Substitutions in a minibinder against a VRR-NUC domain-containing protein

The target is a VRR-NUC domain-containing protein from Bacillota, or possibly one domain of it. Its site spans helices, strands and loops, and mixes hydrophobic side chains with polar and basic ones.

Target sequence: MEYERDVEKYLKERIEAKGGLCWKFTSPGMQGVPDRWCTLYGIQFFVELKRDSGRLSKVQKYQIQQLQHQNVPVFVIWNKEMVDRMMCALRFRREV

Starting design, a helical minibinder of 75 residues: DLFAELEKLKGLLSDQTLVKIGIALIQGAGNKEAEPAYKKVEEAIKEAVKDESAIPKLMEAKNELKKAYQKALSQ

The two are predicted to dock like this:
């Protein structure tokens, strides 16, 4: 819980350190959209930040499903270790 | 480490494909409903590292993991 803001800061810092973008995402009039829109290494994706005890709402699950059906990756992240693992997976697309 | 094993497939699989496998692993990790599919991908990575003819099996397992995660989201 006190870690969500720290995880969000860590996420943004890790993406930006590698030349990516990590923007707060809102869609006026649409509920349940992911918290962050990100791009890194030519990949666009969303991140939903959750507390360890937090659960996805039905609306959040619906929006994530719609995005994934369109082949837009969505990561649901609740600690720094998950951020590190996400960075590892994205690293395979690193431009050299 | 499973991602270290996956890294050994560079040159055999495209960077885009490696990213897709990595994403599927992250999404499925800690998800109880996706656990059987996750283990199949884990085994298939190890097999493909030893024998590249197992790569189609890895790609099938990755698709199963993606579907299992999608199913978990709908519940």
């Amino acid at each position: 819980m006190e870690y969500e803001r720290d995880v969000e800061k860590y996420l943004k810092e890790r993406i930006e350190a590698k030349g990516g973008l990590c923007w707060k995402f809102t869609s006026p009039g649409m509920q349940g959209v992911p918290d962050r829109w990100c791009t890194l290494y030519g990949i666009q994706f969303f991140v939903e930040l959750k507390r360890d005890s937090g659960r996805l709402s039905k609306v959040q699950k619906y929006q994530i499903q719609q995005l994934q059906h369109q082949n837009v990756p969505v990561f649901v992240i609740w600690n720094k270790e998950m951020v590190d693992r996400m960075m590892c997976a994205l690293r395979f697309r690193r431009e050299v | 480490d499973l991602f270290a094993e996956l890294e050994k497939l560079k040159g055999l699989l495209s960077d885009q494909t490696l990213v897709k496998i990595g994403i599927a692993l992250i999404q499925g990790a800690g998800n109880k409903e996706a656990e059987p599919a996750y283990k199949k991908v884990e085994e298939a990575i190890k097999e493909a590292v030893k024998d590249e003819s197992a790569i189609p099996k890895l790609m099938e397992a990755k698709n199963e993991l993606k579907k299992a995660y999608q199913k978990a989201l709908s519940q």

All structures and binding outcomes here are computational predictions, not measurements. Each design is made from, and compared with, the best one so far, called the template.

What does I to L at position 23, in the binder's second helix, do? It is computed to be unfavorable. Isoleucine rests against target P73 and F75, whereas the leucine design cannot be placed reliably on the target. The two side chains are the same size, so branching may be what matters.

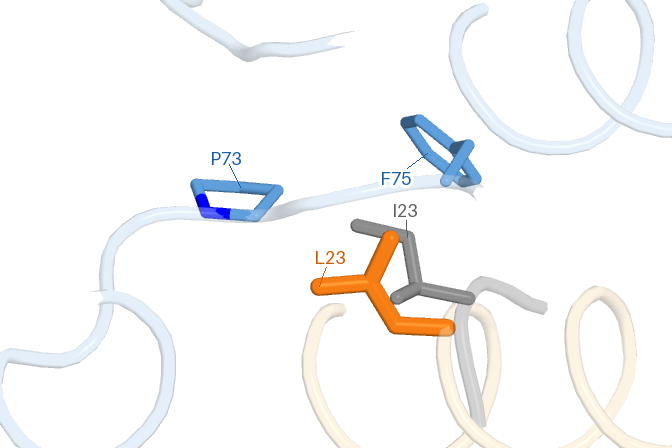
I to L at position 23, with the old side chain in gray, the new one in orange and target P73 and F75 in blue. Only one of the repeated predictions is pictured each time, with dashes for its possible hydrogen bonds; a bond that most other predictions lack is treated as absent in the text.

How does I to L at position 26, a turn further along, fare? This substitution is expected to hurt. Isoleucine lies against target F75, R85 and M86, and with leucine the model finds no convincing complex. Hydrophobic character alone is apparently not enough here.

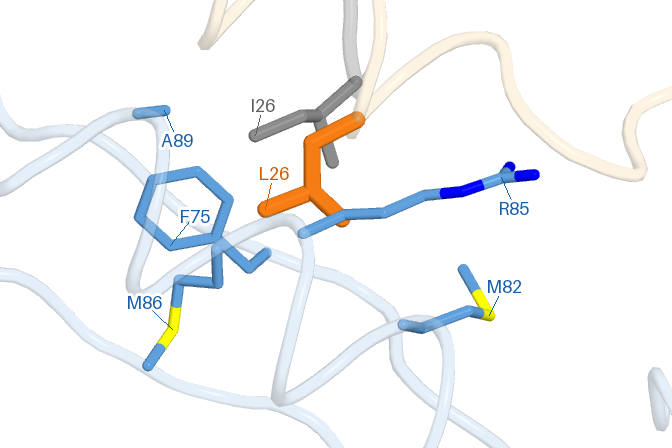
I to L at position 26, beside target F75, R85 and M86.

What follows from E to W at position 7, in the first helix? The computed effect is unfavorable. Glutamate forms a salt bridge with target R91 and touches F92, while tryptophan leaves the binding mode uncertain. Either the lost charge or the added bulk could be responsible.

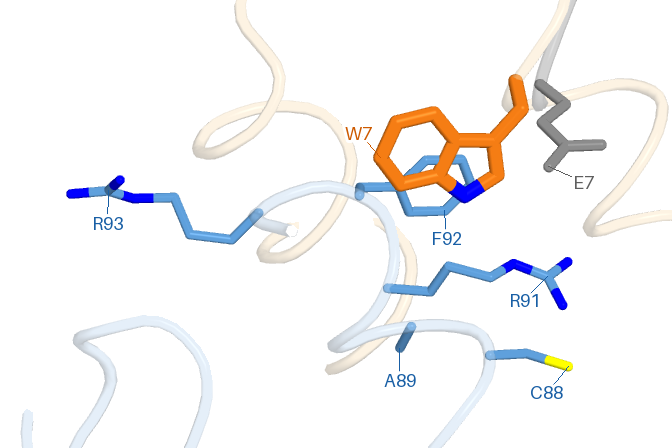
E to W at position 7, laid onto the earlier design's pose, near target R91 and F92.

What is the effect of I to E at position 26? It is expected to hurt, and no dependable arrangement of the complex emerges. A carboxylate is probably costly to bury where isoleucine meets target F75 and M86, even with the positive R85 nearby.

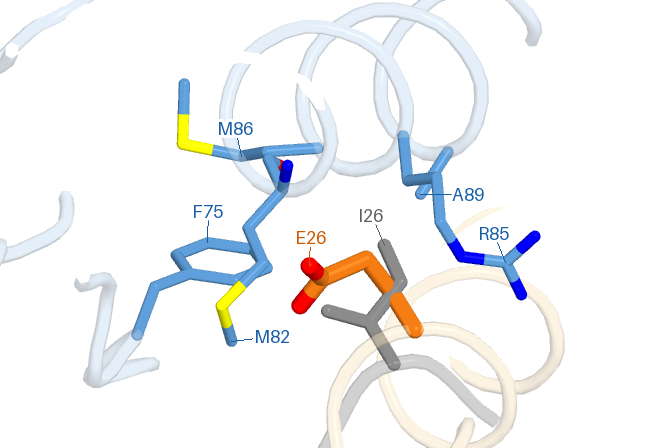
I to E at position 26, with target F75, R85 and M86.

How does Y to L at position 69, in the fourth helix, compare? It is computed to be about neutral, so the template stays. Tyrosine only grazes target Q68 and V76, and leucine makes no lasting contact. Elsewhere, binder K10 gains a hydrogen bond to the backbone of target F92, and binder Q27 shifts its backbone partner from target V74 to V76, against which it also packs.

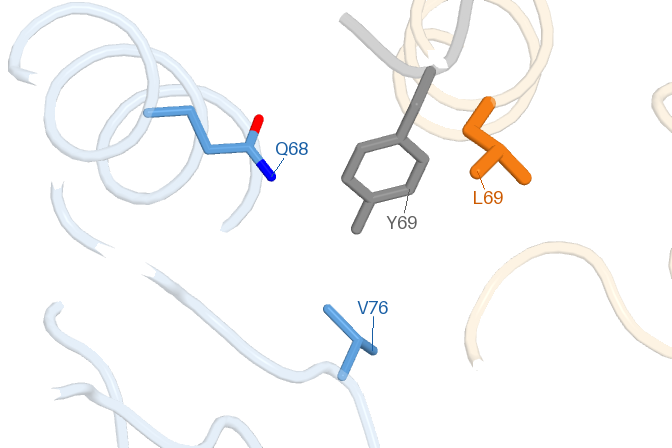
Y to L at position 69, near target Q68 and V76.

What happens with F to R at position 3, early in the first helix? The substitution is computed to be unfavorable. Phenylalanine covers target C88 and A89, but the arginine design has no well-defined placement. This small nonpolar patch likely suits a ring better than a charge.

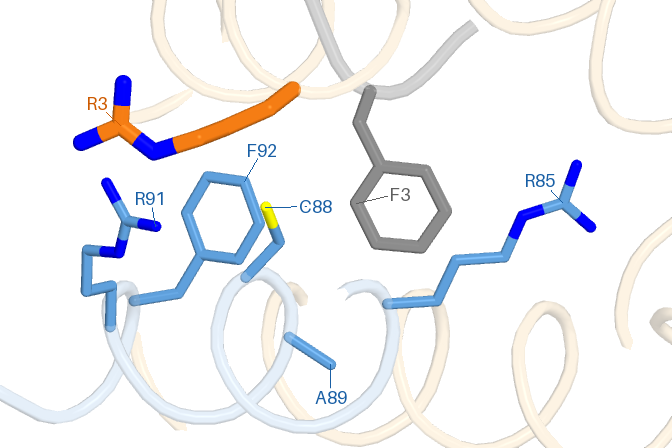
F to R at position 3, beside target C88, A89 and F92.

What about G to L at position 22, in the second helix? Leucine is expected to hurt. Glycine just brushes target A89, and with leucine the docking becomes unreliable. The binder helix may pass too close to the target to admit a large side chain.

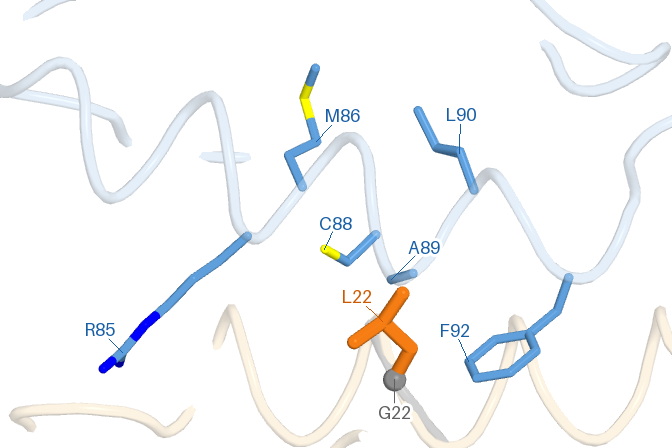
G to L at position 22, laid onto the earlier design's pose, near target M86, A89 and L90.

And G to K at position 22? This is computed to be unfavorable as well. Glycine's light touch on target A89 gives way to an uncertain complex. Since a charged and a nonpolar residue both fare poorly, lack of room is a plausible shared cause.

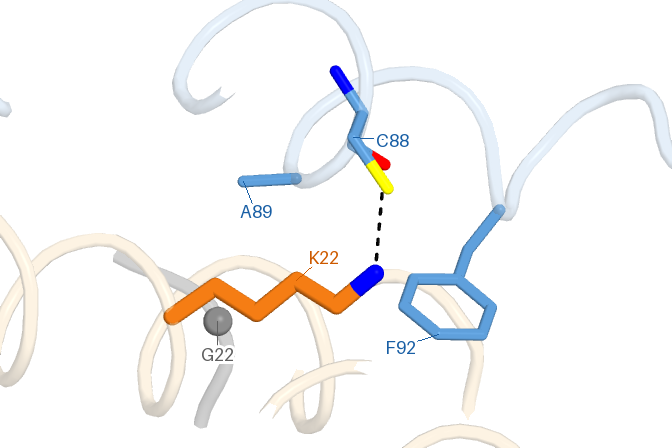
G to K at position 22, with target C88, A89 and F92.

What does Y to Q at position 69 bring? It is expected to hurt, leaving the binder without a trustworthy position. Tyrosine's faint contacts with target Q68 and V76 do not explain this. Because leucine is tolerated, the position may need hydrophobic character, perhaps for the binder's own packing.

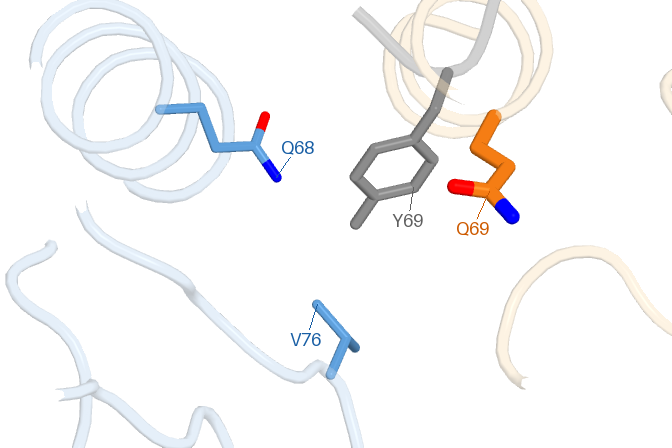
Y to Q at position 69, near target Q68 and V76.

How does K to R at position 10, in the loop after the first helix, turn out? It is computed to be favorable, and this design becomes the template. Lysine has no stable partner, whereas arginine lies against target F92. Its flat guanidinium group may suit the aromatic ring well enough to offset the like charge of target R94 nearby.

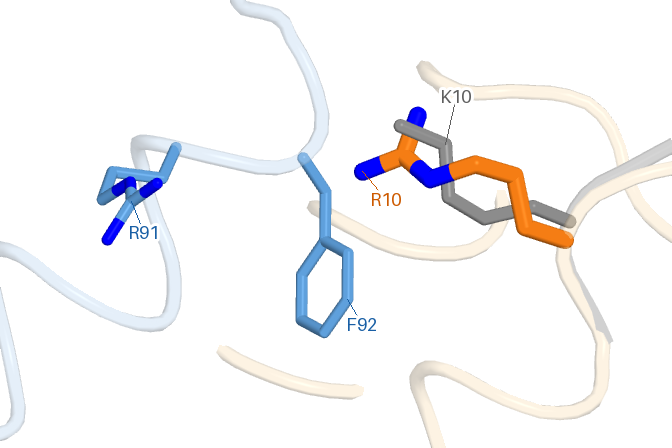
K to R at position 10, beside target R91 and F92.

What comes of V to Q at position 19, in the second helix? Glutamine is expected to help, and it is carried forward with binder R10. Valine contacts target I43, F92 and R93. Glutamine keeps the R93 contact and hydrogen bonds to the backbone of target L90, probably satisfying a polar group that valine cannot. Meanwhile, binder R10 is no longer close to target R94, and binder I23 loses contact with target P73.

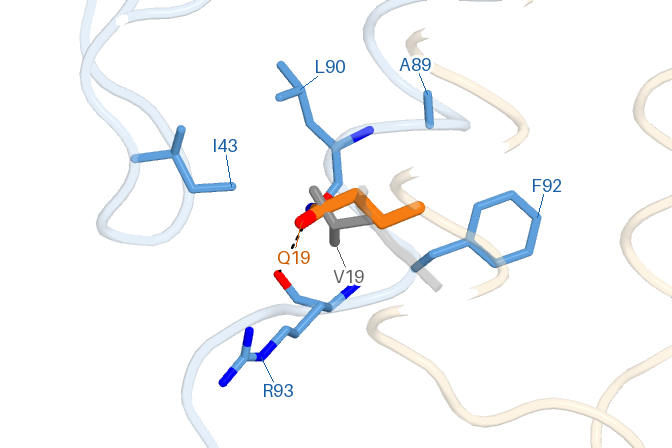
V to Q at position 19, with target I43, L90, F92 and R93.

What does E to H at position 7 do on this template? Its computed effect is unfavorable. Both side chains touch target F92, but binder D15 loses its contact with target R93. Glutamate has no salt bridge in this template, though its charge may still complement the arginines in this part of the target.

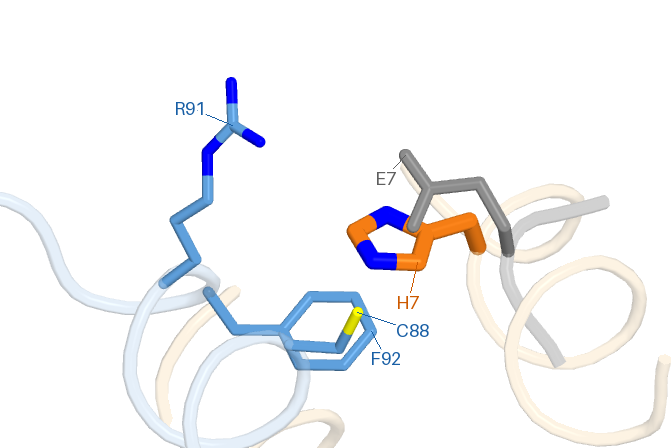
E to H at position 7, near target C88, R91 and F92.

How does Q to F at position 27, in the second helix, fare? It is expected to hurt badly. Glutamine hydrogen bonds to target Q68 and the backbone of V74. A phenyl ring cannot form such bonds, which may be why the model settles on no credible complex.

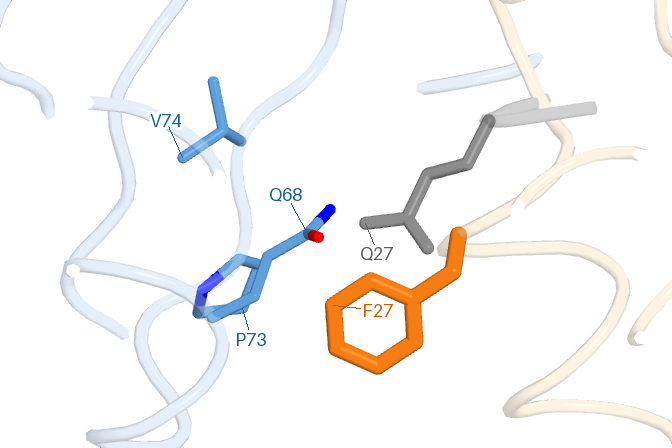
Q to F at position 27, beside target Q68, P73 and V74.

What results from E to I at position 7? The change is computed to be strongly unfavorable. Isoleucine keeps glutamate's contact with target F92 and also reaches V96, while binder D15 again parts from target R93. The contacts do not account for so large a drop, but the lost charge and isoleucine's weaker preference for helices could contribute.

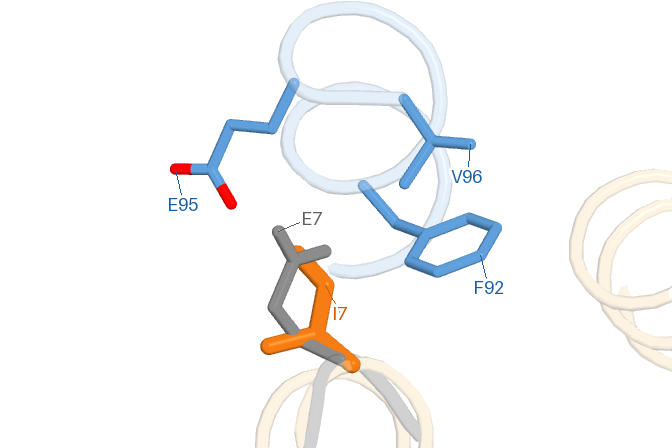
E to I at position 7, with the old binder laid onto the new pose, near target F92, E95 and V96.

What happens with I to A at position 26? Alanine is expected to help greatly, and it joins R10 and Q19 in the template. It still touches target R85 but gives up F75 and M86. Elsewhere, binder E7 gains a salt bridge with target R94, binder Q19 gains a hydrogen bond to the backbone of target Y41, and binder R10 is again near the like charge of R94. Binder L73 leaves target I64 and Q65. The smaller side chain may let the whole binder settle in a way that isoleucine, leucine and glutamate obstruct.

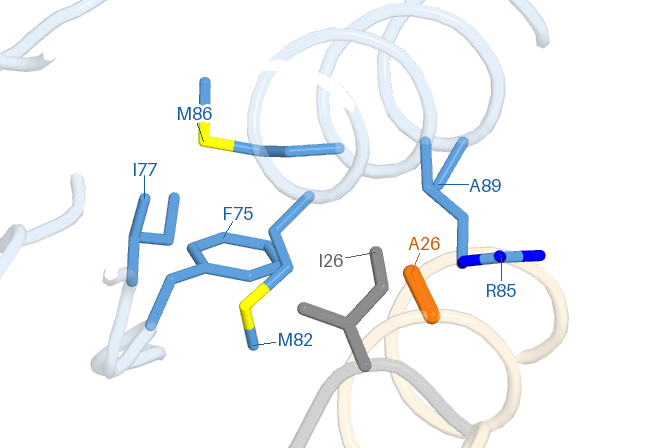
I to A at position 26, with target F75, R85 and M86.

What does Q to F at position 27 do with alanine next to it? Once again it is computed to be strongly unfavorable. Here glutamine hydrogen bonds to the backbone of target V74 and leans on F75, and the phenylalanine design cannot be docked reliably. The V74 bond is common to both templates, which suggests that it matters.

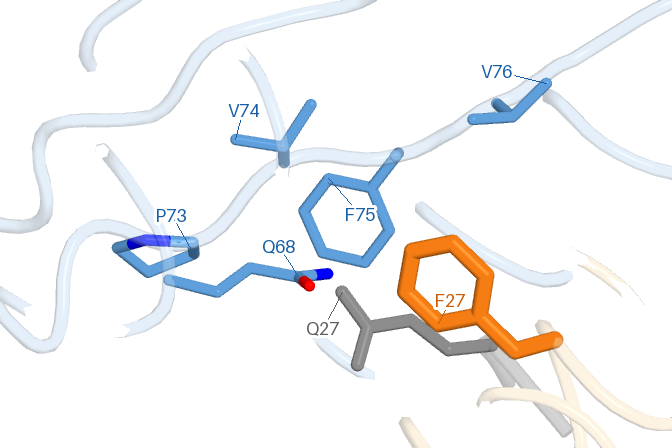
Q to F at position 27, near target Q68, V74, F75 and V76.

How does A to G at position 26 compare? Glycine is expected to hurt severely. Alanine sits against target R85, whereas glycine only skims F75 and A89. Binder E7 loses its salt bridge with target R94, and binder R10 moves away from R94 and loses a hydrogen bond to the backbone of target F92. Alanine's methyl group probably provides both a close fit and a steadier helix.

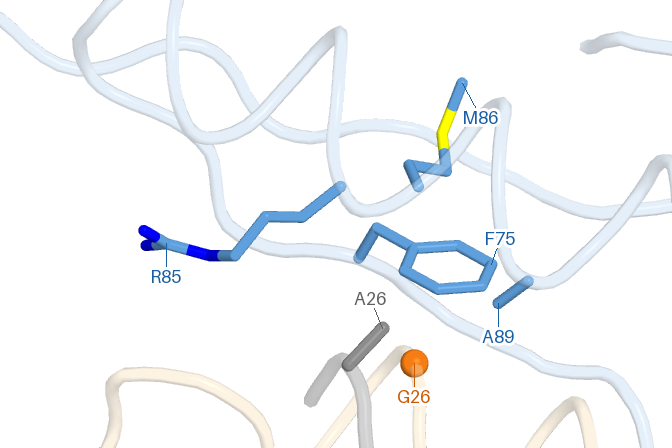
A to G at position 26, beside target F75, R85, M86 and A89.

The best design overall combines K to R at position 10, V to Q at position 19 and I to A at position 26. It is computed to be far more favorable than the start, and its interface is predicted with confidence.

Its sequence: DLFAELEKLRGLLSDQTLQKIGIALAQGAGNKEAEPAYKKVEEAIKEAVKDESAIPKLMEAKNELKKAYQKALSQ

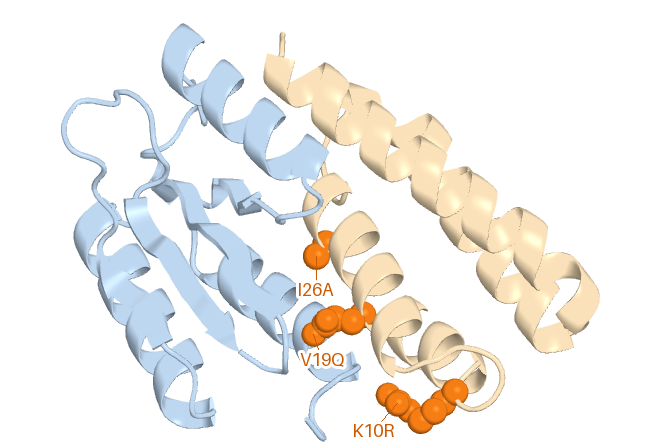
The whole final complex, with the target in pale blue, the binder in pale orange and the substituted side chains at positions 10, 19 and 26 as orange spheres.

The predictions favor a binder that surrounds target F92, here with F3, L6, E7 and L18, and that covers target P73, F75 and L90 with isoleucine at position 23. They also favor side chains that hydrogen bond to the target's backbone: arginine at position 10 to F92, glutamine at 19 to Y41 and L90, and glutamine at 27 to V74. Among the residues tried, position 7 does best with glutamate, near the target's arginines, and position 26 with the small side chain of alanine. Position 69 accepts tyrosine or leucine in the starting design, although in the best design its tyrosine also bonds to the backbone of target V74.

The predictions disfavor long side chains at binder position 22, either glycine or the larger residues tried at 26, and phenylalanine at 27. They also weigh against arginine at 3, leucine at 23, glutamine at 69, and tryptophan, histidine or isoleucine in place of the glutamate at 7.